The starting design is an antibody Fv that sits against dTDP-4-dehydrorhamnose 3,5-epimerase from Actinomycetes.

Target sequence: MPFPAHGSSPTQHADARGVFFEWFTDREFTGLAGHRFDLRQANCSVSGAGVLRGLHFAQLPPGQAKYVTCVSGSVFDVVVDIRVGSPTYGRWDAVLLDARDRRSVYLAAGLAHGFVALQDDSTVMYLCSAEYDPQREHTISATDPAIGIDWPDDHPLVVSERDRDAPTLAEVRAAGLLPAWDQT

Starting design: VH: QVQLVQSGGGVVQPRRSLRLSCAASGFTFSDYDMHWVRQAPGKGLEWVAVIGSGGYTTYYADSVKGRFTVSRDNSKNTLYLQMNSLRAEDTSVYYCARGAGGKFPFLLSESYLDTWGQGTLVTVSS VL: QPVLTQPPSASGSPGQRVTISCSGSSSKIAKRPINWYQQLPGTAPKLLIYSNNKRPSGVPDRFSGSKSGTSASLAISGLQSEDEAVYYCAAAEITSTIYIVFGGGTKLTVL

Modelled complex:
């Protein structure tokens, strides 16, 4: 079963003034995902080199899909399949997002997301299919050895107290908070 | 069908320059990351460089950083490797190769080379 | 830089099964999906196996890949004389950069 995360690269139009590109269009997204993106919120973060954010997910229903790009700097962007019963449960994958090729990654609802900034002033923008709900959004330990994410070690990691103290994938599963694969 | 056809090799003296070309056909070139891989005579494969599908993102092996430049012209379906300050240890067959993934690439799990050019010999000899 | 280690040679008789191993020098590279390339004498490499065990279109099913923990294997059943080649394992790594690591290669001789 495919992992429901997909990369995308925009066409970039450069001239003496700079560059123009369409980093999200309904047509390209629908071709990539097979459905329209139900935009409810757009977020932006600015992070120094070595800042790690995540892993974050939202409970289903409704969950939260994300369309993520890096508009300045670069990040090591990670997706984790946390859907109980999935053939890829507990597996992770990654993409480098930068302000050069200006790639995006789409995460369907039911995945966990995190990243580490590789440069100062790394600016991540992402579209969300649900507004923030603190009762339904949770954190999983980014360093959980059962997931085994190989975070870049170019800089000492800087992690918020909440993200550092986050439970493991197994603990979140035991708490009944993970999405089920048959729901997604 | 999918083809990568290389040109531009030859014999050059140390500290000189050479430019390799790799012409693509049979696929939408601008959808794919492109790589250079080299093989010294009688030796194994060594990865050299990658350029992203848009032509902006580049990464290099430490052995060539600062001396080699990978580029592409998506309007001409052509990949290039500019090799400056050549050394005897750069003597190799150079291969261009297409990264997997296509239009909807490239989580880390899709970072393999699915189509290779025929190879171009570069000999650095005084 | 991480290293993928392969035996330098392997051999088998026609019709037999041969395996070629690949192991990583660090826990990072050892965990990556392994790809396999075949290089016939005097030719460019060709993708043989990707993502540990998947075959591209056109590769016979007598070629198979597997991975157990940090050790990967390429198996060739029903060995044929045209299988005489050098076989490379490879993995991609992402840190603050992207690169590909190749094993040293295994020269397969068909007896």
């Amino acid at each position: 079963m495919p992992f429901p995360a997909h990369g995308s690269s925009p066409t970039q139009h450069a001239d003496a003034r700079g560059v123009f590109f369409e980093w999200f269009t309904d047509r390209e997204f629908t071709g990539l995902a097979g459905h329209r993106f139900d935009l409810r919120q757009a977020n932006c973060s600015v992070s120094g080199a070595g800042v790690l954010r995540g892993l974050h997910f939202a409970q289903l229903p409704p969950g939260q899909a994300k369309y993520v790009t890096c508009v300045s700097g670069s990040v090591f962007d990670v997706v984790v399949d946390i859907r109980v019963g999935s053939p890829t449960y507990g597996r992770w994958d990654a993409v480098l997002l930068d302000a050069r090729d200006r790639r995006s990654v789409y995460l369907a609802a039911g995945l966990a997301h995190g990243f580490v900034a590789l440069q100062d002033d790394s600016t991540v923008m992402y579209l969300c299919s649900a507004e923030y709900d603190p009762q339904r959004e949770h954190t999983i330990s980014a360093t959980d050895p059962a997931i085994g994410i190989d975070w870049p070690d170019d800089h000492p990691l800087v992690v918020s107290e909440r993200d550092r103290d986050a439970p493991t994938l197994a603990e979140v599963r035991a708490a009944g908070l993970l999405p089920a694969w048959d729901q997604t | 069908q999918v083809q990568l056809v290389q040109s531009g090799g030859g014999v050059v003296q140390p500290r000189r320059s050479l430019r390799l070309s790799c012409a693509a056909s049979g696929f939408t070139f601008s959808d794919y990351d492109m790589h250079w891989v080299r093989q010294a005579p009688g030796k194994g494969l060594e990865w050299v460089a990658v350029i992203g599908s848009g032509g902006y993102t580049t990464y290099y092996a430490d052995s060539v950083k600062g001396r080699f430049t990978v580029s592409r012209d998506n309007s001409k379906n052509t990949l290039y490797l500019q090799m400056n300050s050549l050394r005897a240890e750069d003597t190799s067959v150079y291969y261009c190769a297409r990264g997997a993934g296509g239009k909807f690439p490239f989580l880390l799990s899709e970072s393999y080379l699915d189509t290779w050019g025929q190879g171009t010999l570069v000999t650095v000899s005084s | 830089q991480p290293v993928l280690t392969q035996p330098p040679s392997a051999s088998g008789s026609p019709g037999q099964r041969v395996t070629i191993s690949c192991s990583g020098s660090s826990s990072k590279i050892a965990k990556r999906p392994i790809n396999w390339y075949q290089q016939l004498p005097g030719t460019a490499p060709k993708l043989l196996i990707y993502s540990n065990n998947k075959r591209p279109s056109g590769v016979p099913d007598r070629f198979s890949g597997s991975k157990s923990g940090t050790s990967a294997s390429l198996a060739i059943s029903g060995l044929q004389s045209e299988d005489e080649a050098v076989y490379y394992c490879a993995a991609a790594e992402i840190t603050s950069t992207i690169y590909i690591v190749f094993g040293g290669g295994t020269k397969l001789t068909v007896l």

Numbering runs sequentially along each chain, not by an antibody scheme. CDR-H3 lies along the target strand at Trp92 to Ala94, while CDR-H2 meets target Asp98, Arg100 and Asp101. Heavy-chain Asp33 pairs with target Arg103, and the light chain reaches target Phe76, Leu96, Leu118, Asp150 and Asp154. All structures and effects here are computational predictions judged at the interface, not measurements.

## Variant 1

The changes are heavy-chain Gly55Ser and light-chain Ser96Arg. The glycine grazes target Asp101, while the light-chain serine rests on target Leu118 and hydrogen-bonds to Asp154.

For binding, the pair is predicted to be inconsequential, so the starting design remains the template. The arginine gives up the serine's contacts and only brushes target Leu96. CDR-H2 loses some hold on target Asp101, but new packing by heavy-chain Phe104 may compensate.

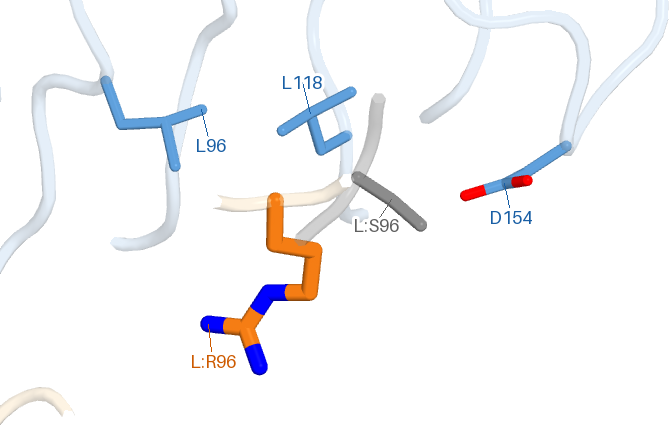
Light-chain Ser96Arg, with the old side chain gray, the new one orange, and target Leu96, Leu118 and Asp154 blue. Only one of the repeated predictions is pictured each time, with dashes for its possible hydrogen bonds; the description keeps to bonds found in a majority of the models.

## Variant 2

Heavy-chain Thr57Val comes with heavy-chain Ser109Asn. The threonine hydrogen-bonds to target Asp98 and Asp101, and the serine to target Asp93.

Carrying both, the modelled complex appears far less stable than the template. The asparagine still bonds to target Asp93, but the valine merely leans on target Arg100 and Asp101. Losing a hydroxyl beside acidic residues is a likely cost, though neither change is tested alone.

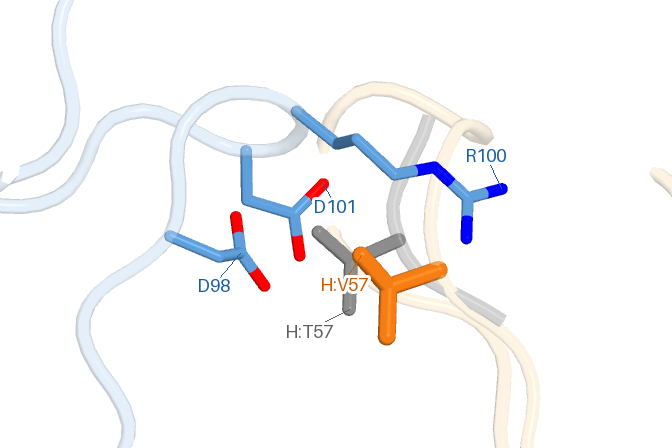
Heavy-chain Thr57Val with target Asp98, Arg100 and Asp101.

## Variant 3

Heavy-chain Tyr56Pro replaces a residue that lies against target Gln12, Arg100 and Asp101 and bonds to the latter two through its backbone.

The predicted effect on binding is strongly unfavorable. No reliable bound arrangement emerges. Proline removes the aromatic ring and the backbone NH while restricting the loop's shape, any of which could unsettle CDR-H2.

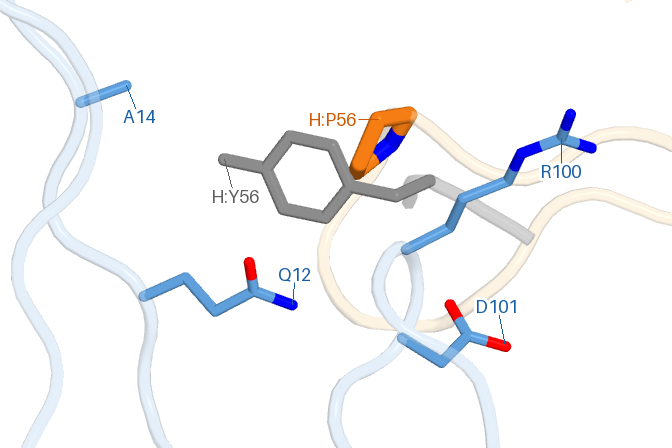
Heavy-chain Tyr56Pro with target Gln12, Ala14, Arg100 and Asp101.

## Variant 4

Heavy-chain Phe106Ile swaps out a ring that only skims target Ala94 and Val95.

The change is expected to leave the binder neither more nor less potent, and it is not kept. Isoleucine settles against target Arg103, suggesting that another hydrophobic side chain can serve here.

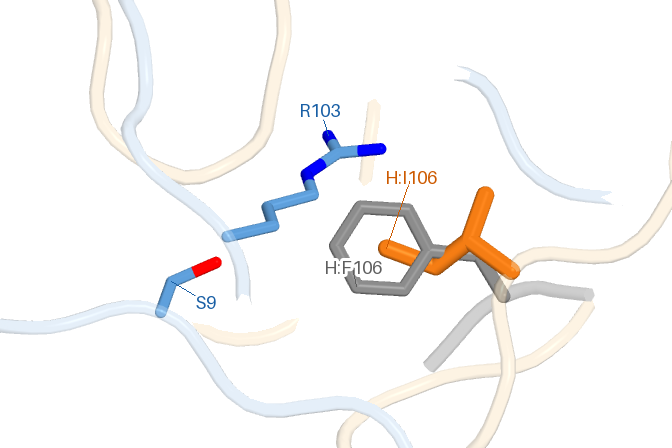
Heavy-chain Phe106Ile with target Ser9 and Arg103.

## Variant 5

Light-chain Thr95Ile alters a residue in light contact with target Phe76, Leu96, Leu118 and Pro152.

The prediction flags it as probably tighter, and it becomes the template. Isoleucine itself only grazes target Pro152 and Asp154, which explains little. The gain may be indirect, since heavy-chain Phe104, Phe106 and Leu107 all pick up packing.

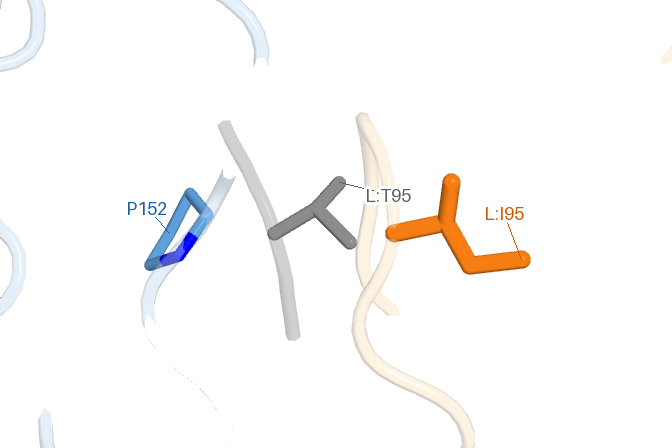
Light-chain Thr95Ile with target Pro152.

## Variant 6

The heavy chain takes Gly52Trp and Leu107Phe. The glycine scarcely reaches target Asp101 and Arg103. The leucine contacts target Phe76 and Ala94, with backbone hydrogen bonds to Asp93 and Ala94.

Predicted affinity improves over the template, and both changes carry forward. Tryptophan covers target Leu96, Asp98, Asp101 and Arg103. Phenylalanine trades the backbone bonds for packing across target Met1, Ala5, His6, Asp93 to Val95, and Val105. Both plausibly fill unused space, so the credit cannot be divided.

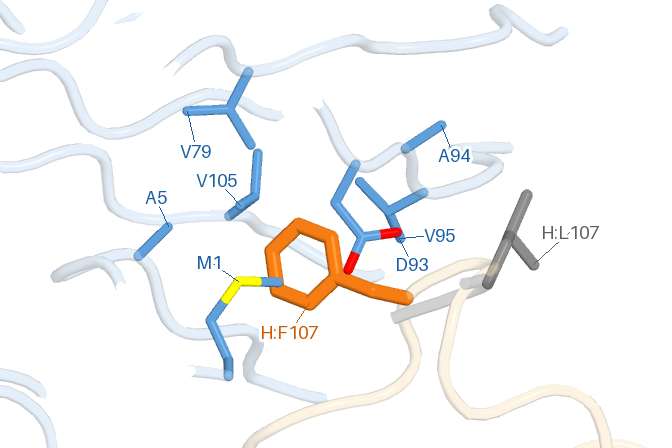
Heavy-chain Leu107Phe with target Met1, Ala5, Ala94, Val95 and Val105.

## Variant 7

Heavy-chain Ser53Gln and Gly55Asp join light-chain Lys31Met. The serine hydrogen-bonds to target Arg103, while the glycine and lysine brush target Asp101 and Asp150, respectively.

For binding, the set is predicted to be very harmful. The binder cannot be placed with confidence. A longer side chain may disrupt the serine's bond, and both charge changes seem ill suited to nearby aspartates, but the cause is unresolved.

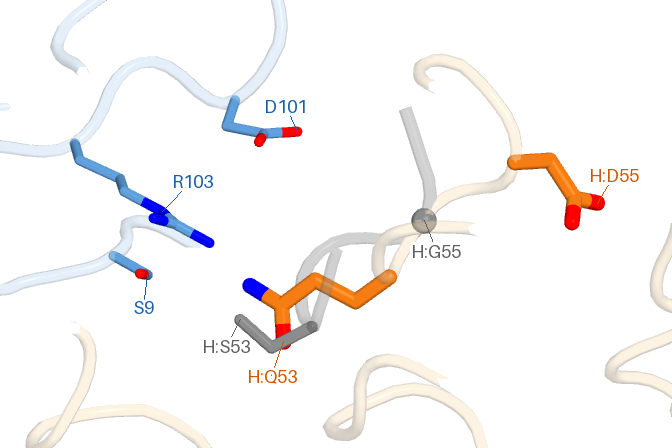
Heavy-chain Ser53Gln and Gly55Asp with target Ser9, Asp101 and Arg103.

## Variant 8

Here the heavy chain carries Lys103Phe and Phe106Leu. The lysine skims target Gly7 and Glu28, and the original phenylalanine lies on target Gly7, Ser8 and Arg103.

With these changes, the computed complex appears less stable than the template. The new ring finds target Leu32, while the leucine keeps only target Arg103. Reduced packing or the loss of positive charge near target Glu28 could be responsible.

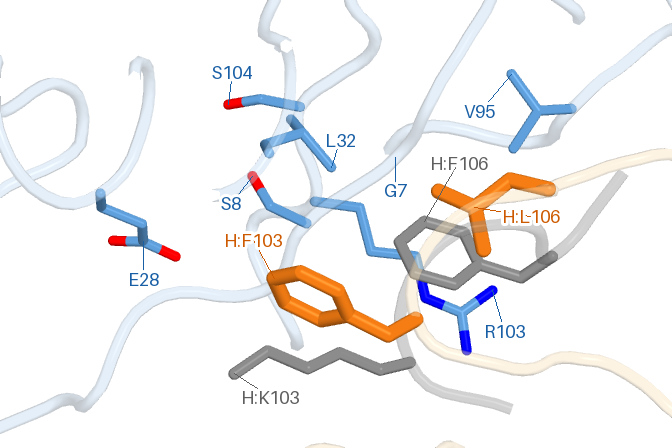
Heavy-chain Lys103Phe and Phe106Leu with target Gly7, Ser8, Glu28, Leu32 and Arg103.

## Variant 9

Heavy-chain Gly55Ser now comes alone, with the glycine still just touching target Asp101.

Its computed effect on binding is strongly unfavorable. There is no dependable pose to explain why. The same change is tolerated in variant 1, so context seems to matter: perhaps heavy-chain Trp52 makes the loop more reliant on glycine's flexibility.

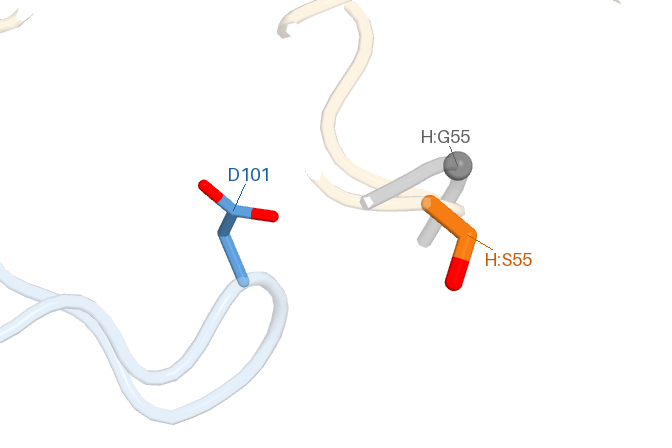
Heavy-chain Gly55Ser with target Asp101.

## Variant 10

Heavy-chain Asp33Tyr is paired with light-chain Ile29Val. The aspartate forms a salt bridge with target Arg103, and the isoleucine has no consistent target contact.

The pair is predicted to render the binder far less potent. Its position on the target becomes uncertain. Replacing the charge partner with a bulky neutral ring is the likelier cause, although a light-chain effect is not excluded.

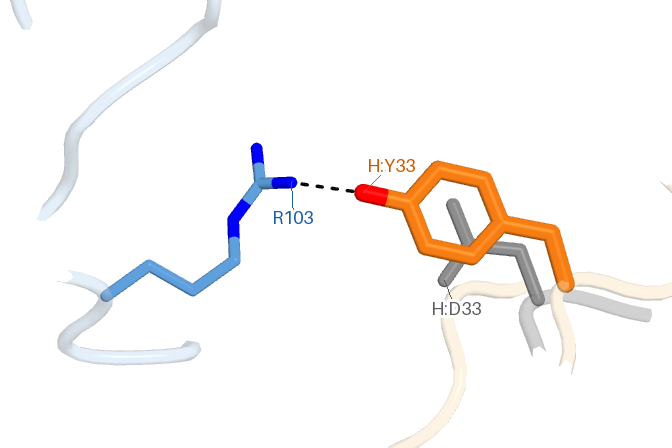
Heavy-chain Asp33Tyr with target Arg103.

## Variant 11

The heavy-chain changes are Lys103Arg, Phe104Met and Leu108Ile. The lysine grazes target Gly7 and Glu28, and the phenylalanine contacts target Leu32 and the Gly7 backbone. The leucine lies along target Trp92 to Ala94.

The prediction marks this set as probably indistinguishable from the template, which stays. Arginine forms a salt bridge with target Glu28, possibly offsetting the contacts lost as methionine shifts to target His6. Isoleucine preserves the leucine's packing and backbone bonds.

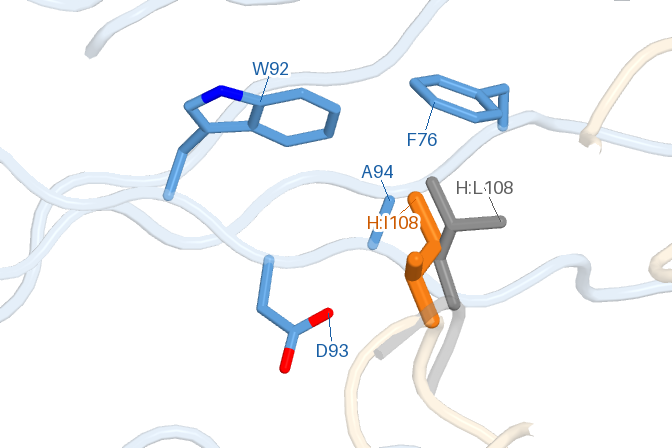
Heavy-chain Leu108Ile with target Phe76, Trp92, Asp93 and Ala94.

## Variant 12

This variant combines heavy-chain Gly55Phe, Phe106Ser and Ser109Asn. The glycine brushes target Asp101, the phenylalanine covers target Gly7, Ser8 and Arg103, and the serine bonds to target Asp93.

Predicted affinity is diminished versus the template. Heavy-chain Ser106 loses the ring's packing, a plausible cost, while the asparagine bonds to target Trp92 and Asp93. Heavy-chain Phe55 still only brushes target Asp101. Since it can be accommodated, size alone probably does not explain variant 9.

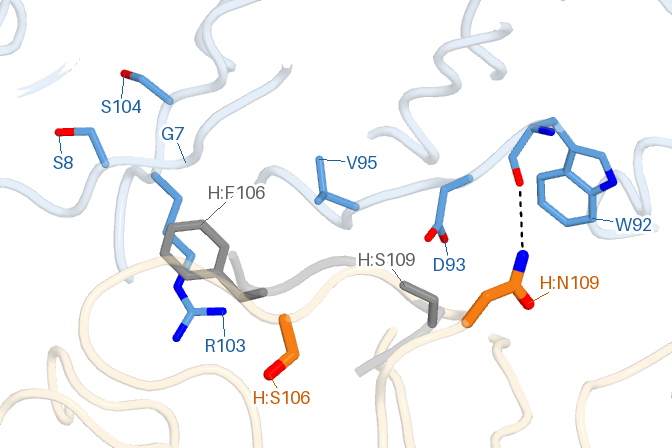
Heavy-chain Phe106Ser and Ser109Asn with target Gly7, Ser8, Trp92, Asp93 and Arg103.

## Variant 13

Heavy-chain Asp31Lys accompanies light-chain Ile95Thr, a reversion, and light-chain Thr97Glu. Of the old residues, only the isoleucine has steady contacts, now resting on target Pro152 and Asp154.

For binding, the set is predicted to be beneficial, and it becomes the template. The new lysine just reaches target Glu28, the glutamate skims target Leu96, and the threonine resumes its glancing contacts. Elsewhere, light-chain Lys31 gains a salt bridge with target Asp150 and a bond to the Gly148 backbone. Better charge pairing may explain the gain, but no single change can claim it.

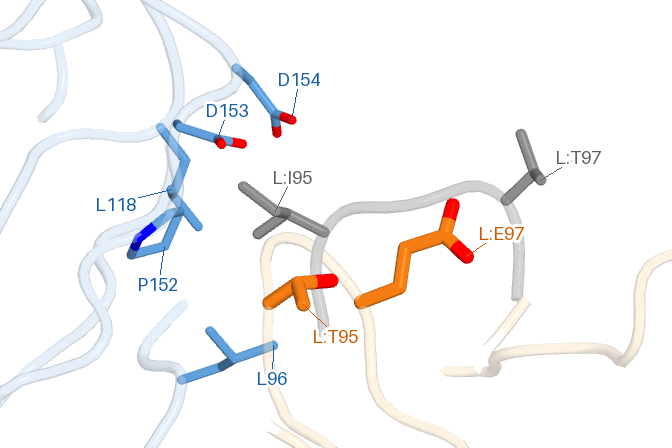
Light-chain Ile95Thr and Thr97Glu with target Leu96, Leu118, Pro152 and Asp154.

## Variant 14

Heavy-chain Trp52Leu shrinks a side chain lying against target Leu96, Asp101 and Arg103.

Carrying it, the modelled complex appears about as stable as the template, so tryptophan stays. Leucine retains target Asp101 and Arg103, while heavy-chain Tyr59 takes over at target Leu96. The full indole ring therefore seems dispensable.

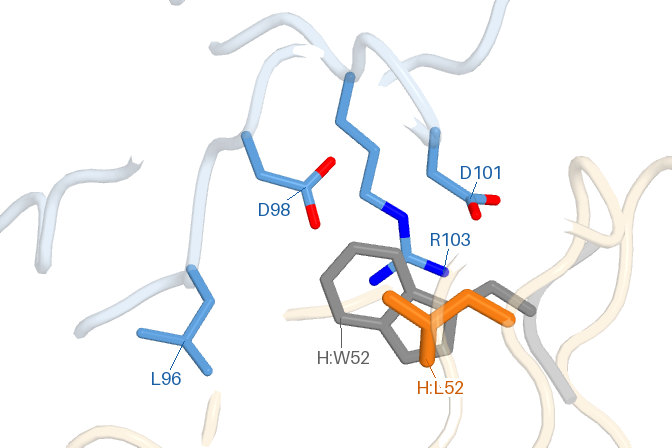
Heavy-chain Trp52Leu with target Leu96, Asp98, Asp101 and Arg103.

## What the predictions favor

The best design is variant 13, predicted to bind far better than the start, with a confidently modelled interface. It carries heavy-chain Asp31Lys, Gly52Trp and Leu107Phe, plus light-chain Thr97Glu.

Final design: VH: QVQLVQSGGGVVQPRRSLRLSCAASGFTFSKYDMHWVRQAPGKGLEWVAVIWSGGYTTYYADSVKGRFTVSRDNSKNTLYLQMNSLRAEDTSVYYCARGAGGKFPFFLSESYLDTWGQGTLVTVSS VL: QPVLTQPPSASGSPGQRVTISCSGSSSKIAKRPINWYQQLPGTAPKLLIYSNNKRPSGVPDRFSGSKSGTSASLAISGLQSEDEAVYYCAAAEITSEIYIVFGGGTKLTVL

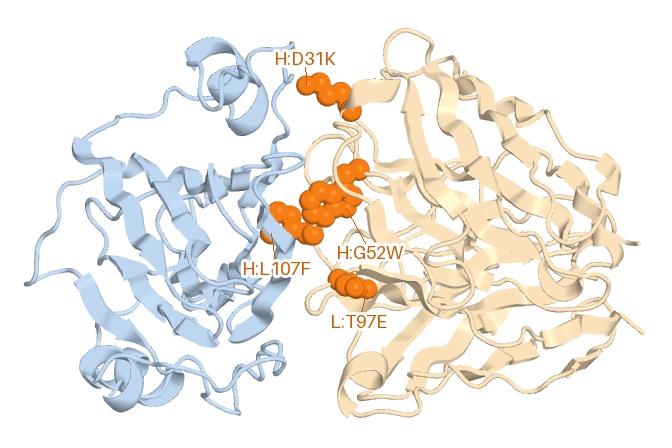
The final complex, with the target pale blue, the binder pale orange, and side chains that differ from the start as orange spheres.

Along target Trp92 to Val95 and the nearby N-terminus, the predictions favor a hydrophobic CDR-H3. That means phenylalanine at heavy-chain 107, leucine or isoleucine at 108, and phenylalanine at 106, where isoleucine also serves in the starting design. Heavy-chain Ser109 supplies a hydroxyl for target Asp93.

Around target Asp98 to Arg103, they favor polar partners backed by packing. On the heavy chain, these are acidic Asp33, the hydroxyls of Ser53 and Thr57, aromatic Tyr56, and tryptophan or leucine at 52. Light-chain Ile94 covers target Phe76 and Leu96, while basic light-chain Lys31 and Arg32 suit target Asp150.

The clearest things to avoid are proline at heavy-chain 56 and, in the Trp52 background, serine in place of heavy-chain Gly55. Combined changes also argue, less directly, against removing the heavy chain's charge at 33, hydroxyl at 57 or bulk at 106, and against asparagine at 109.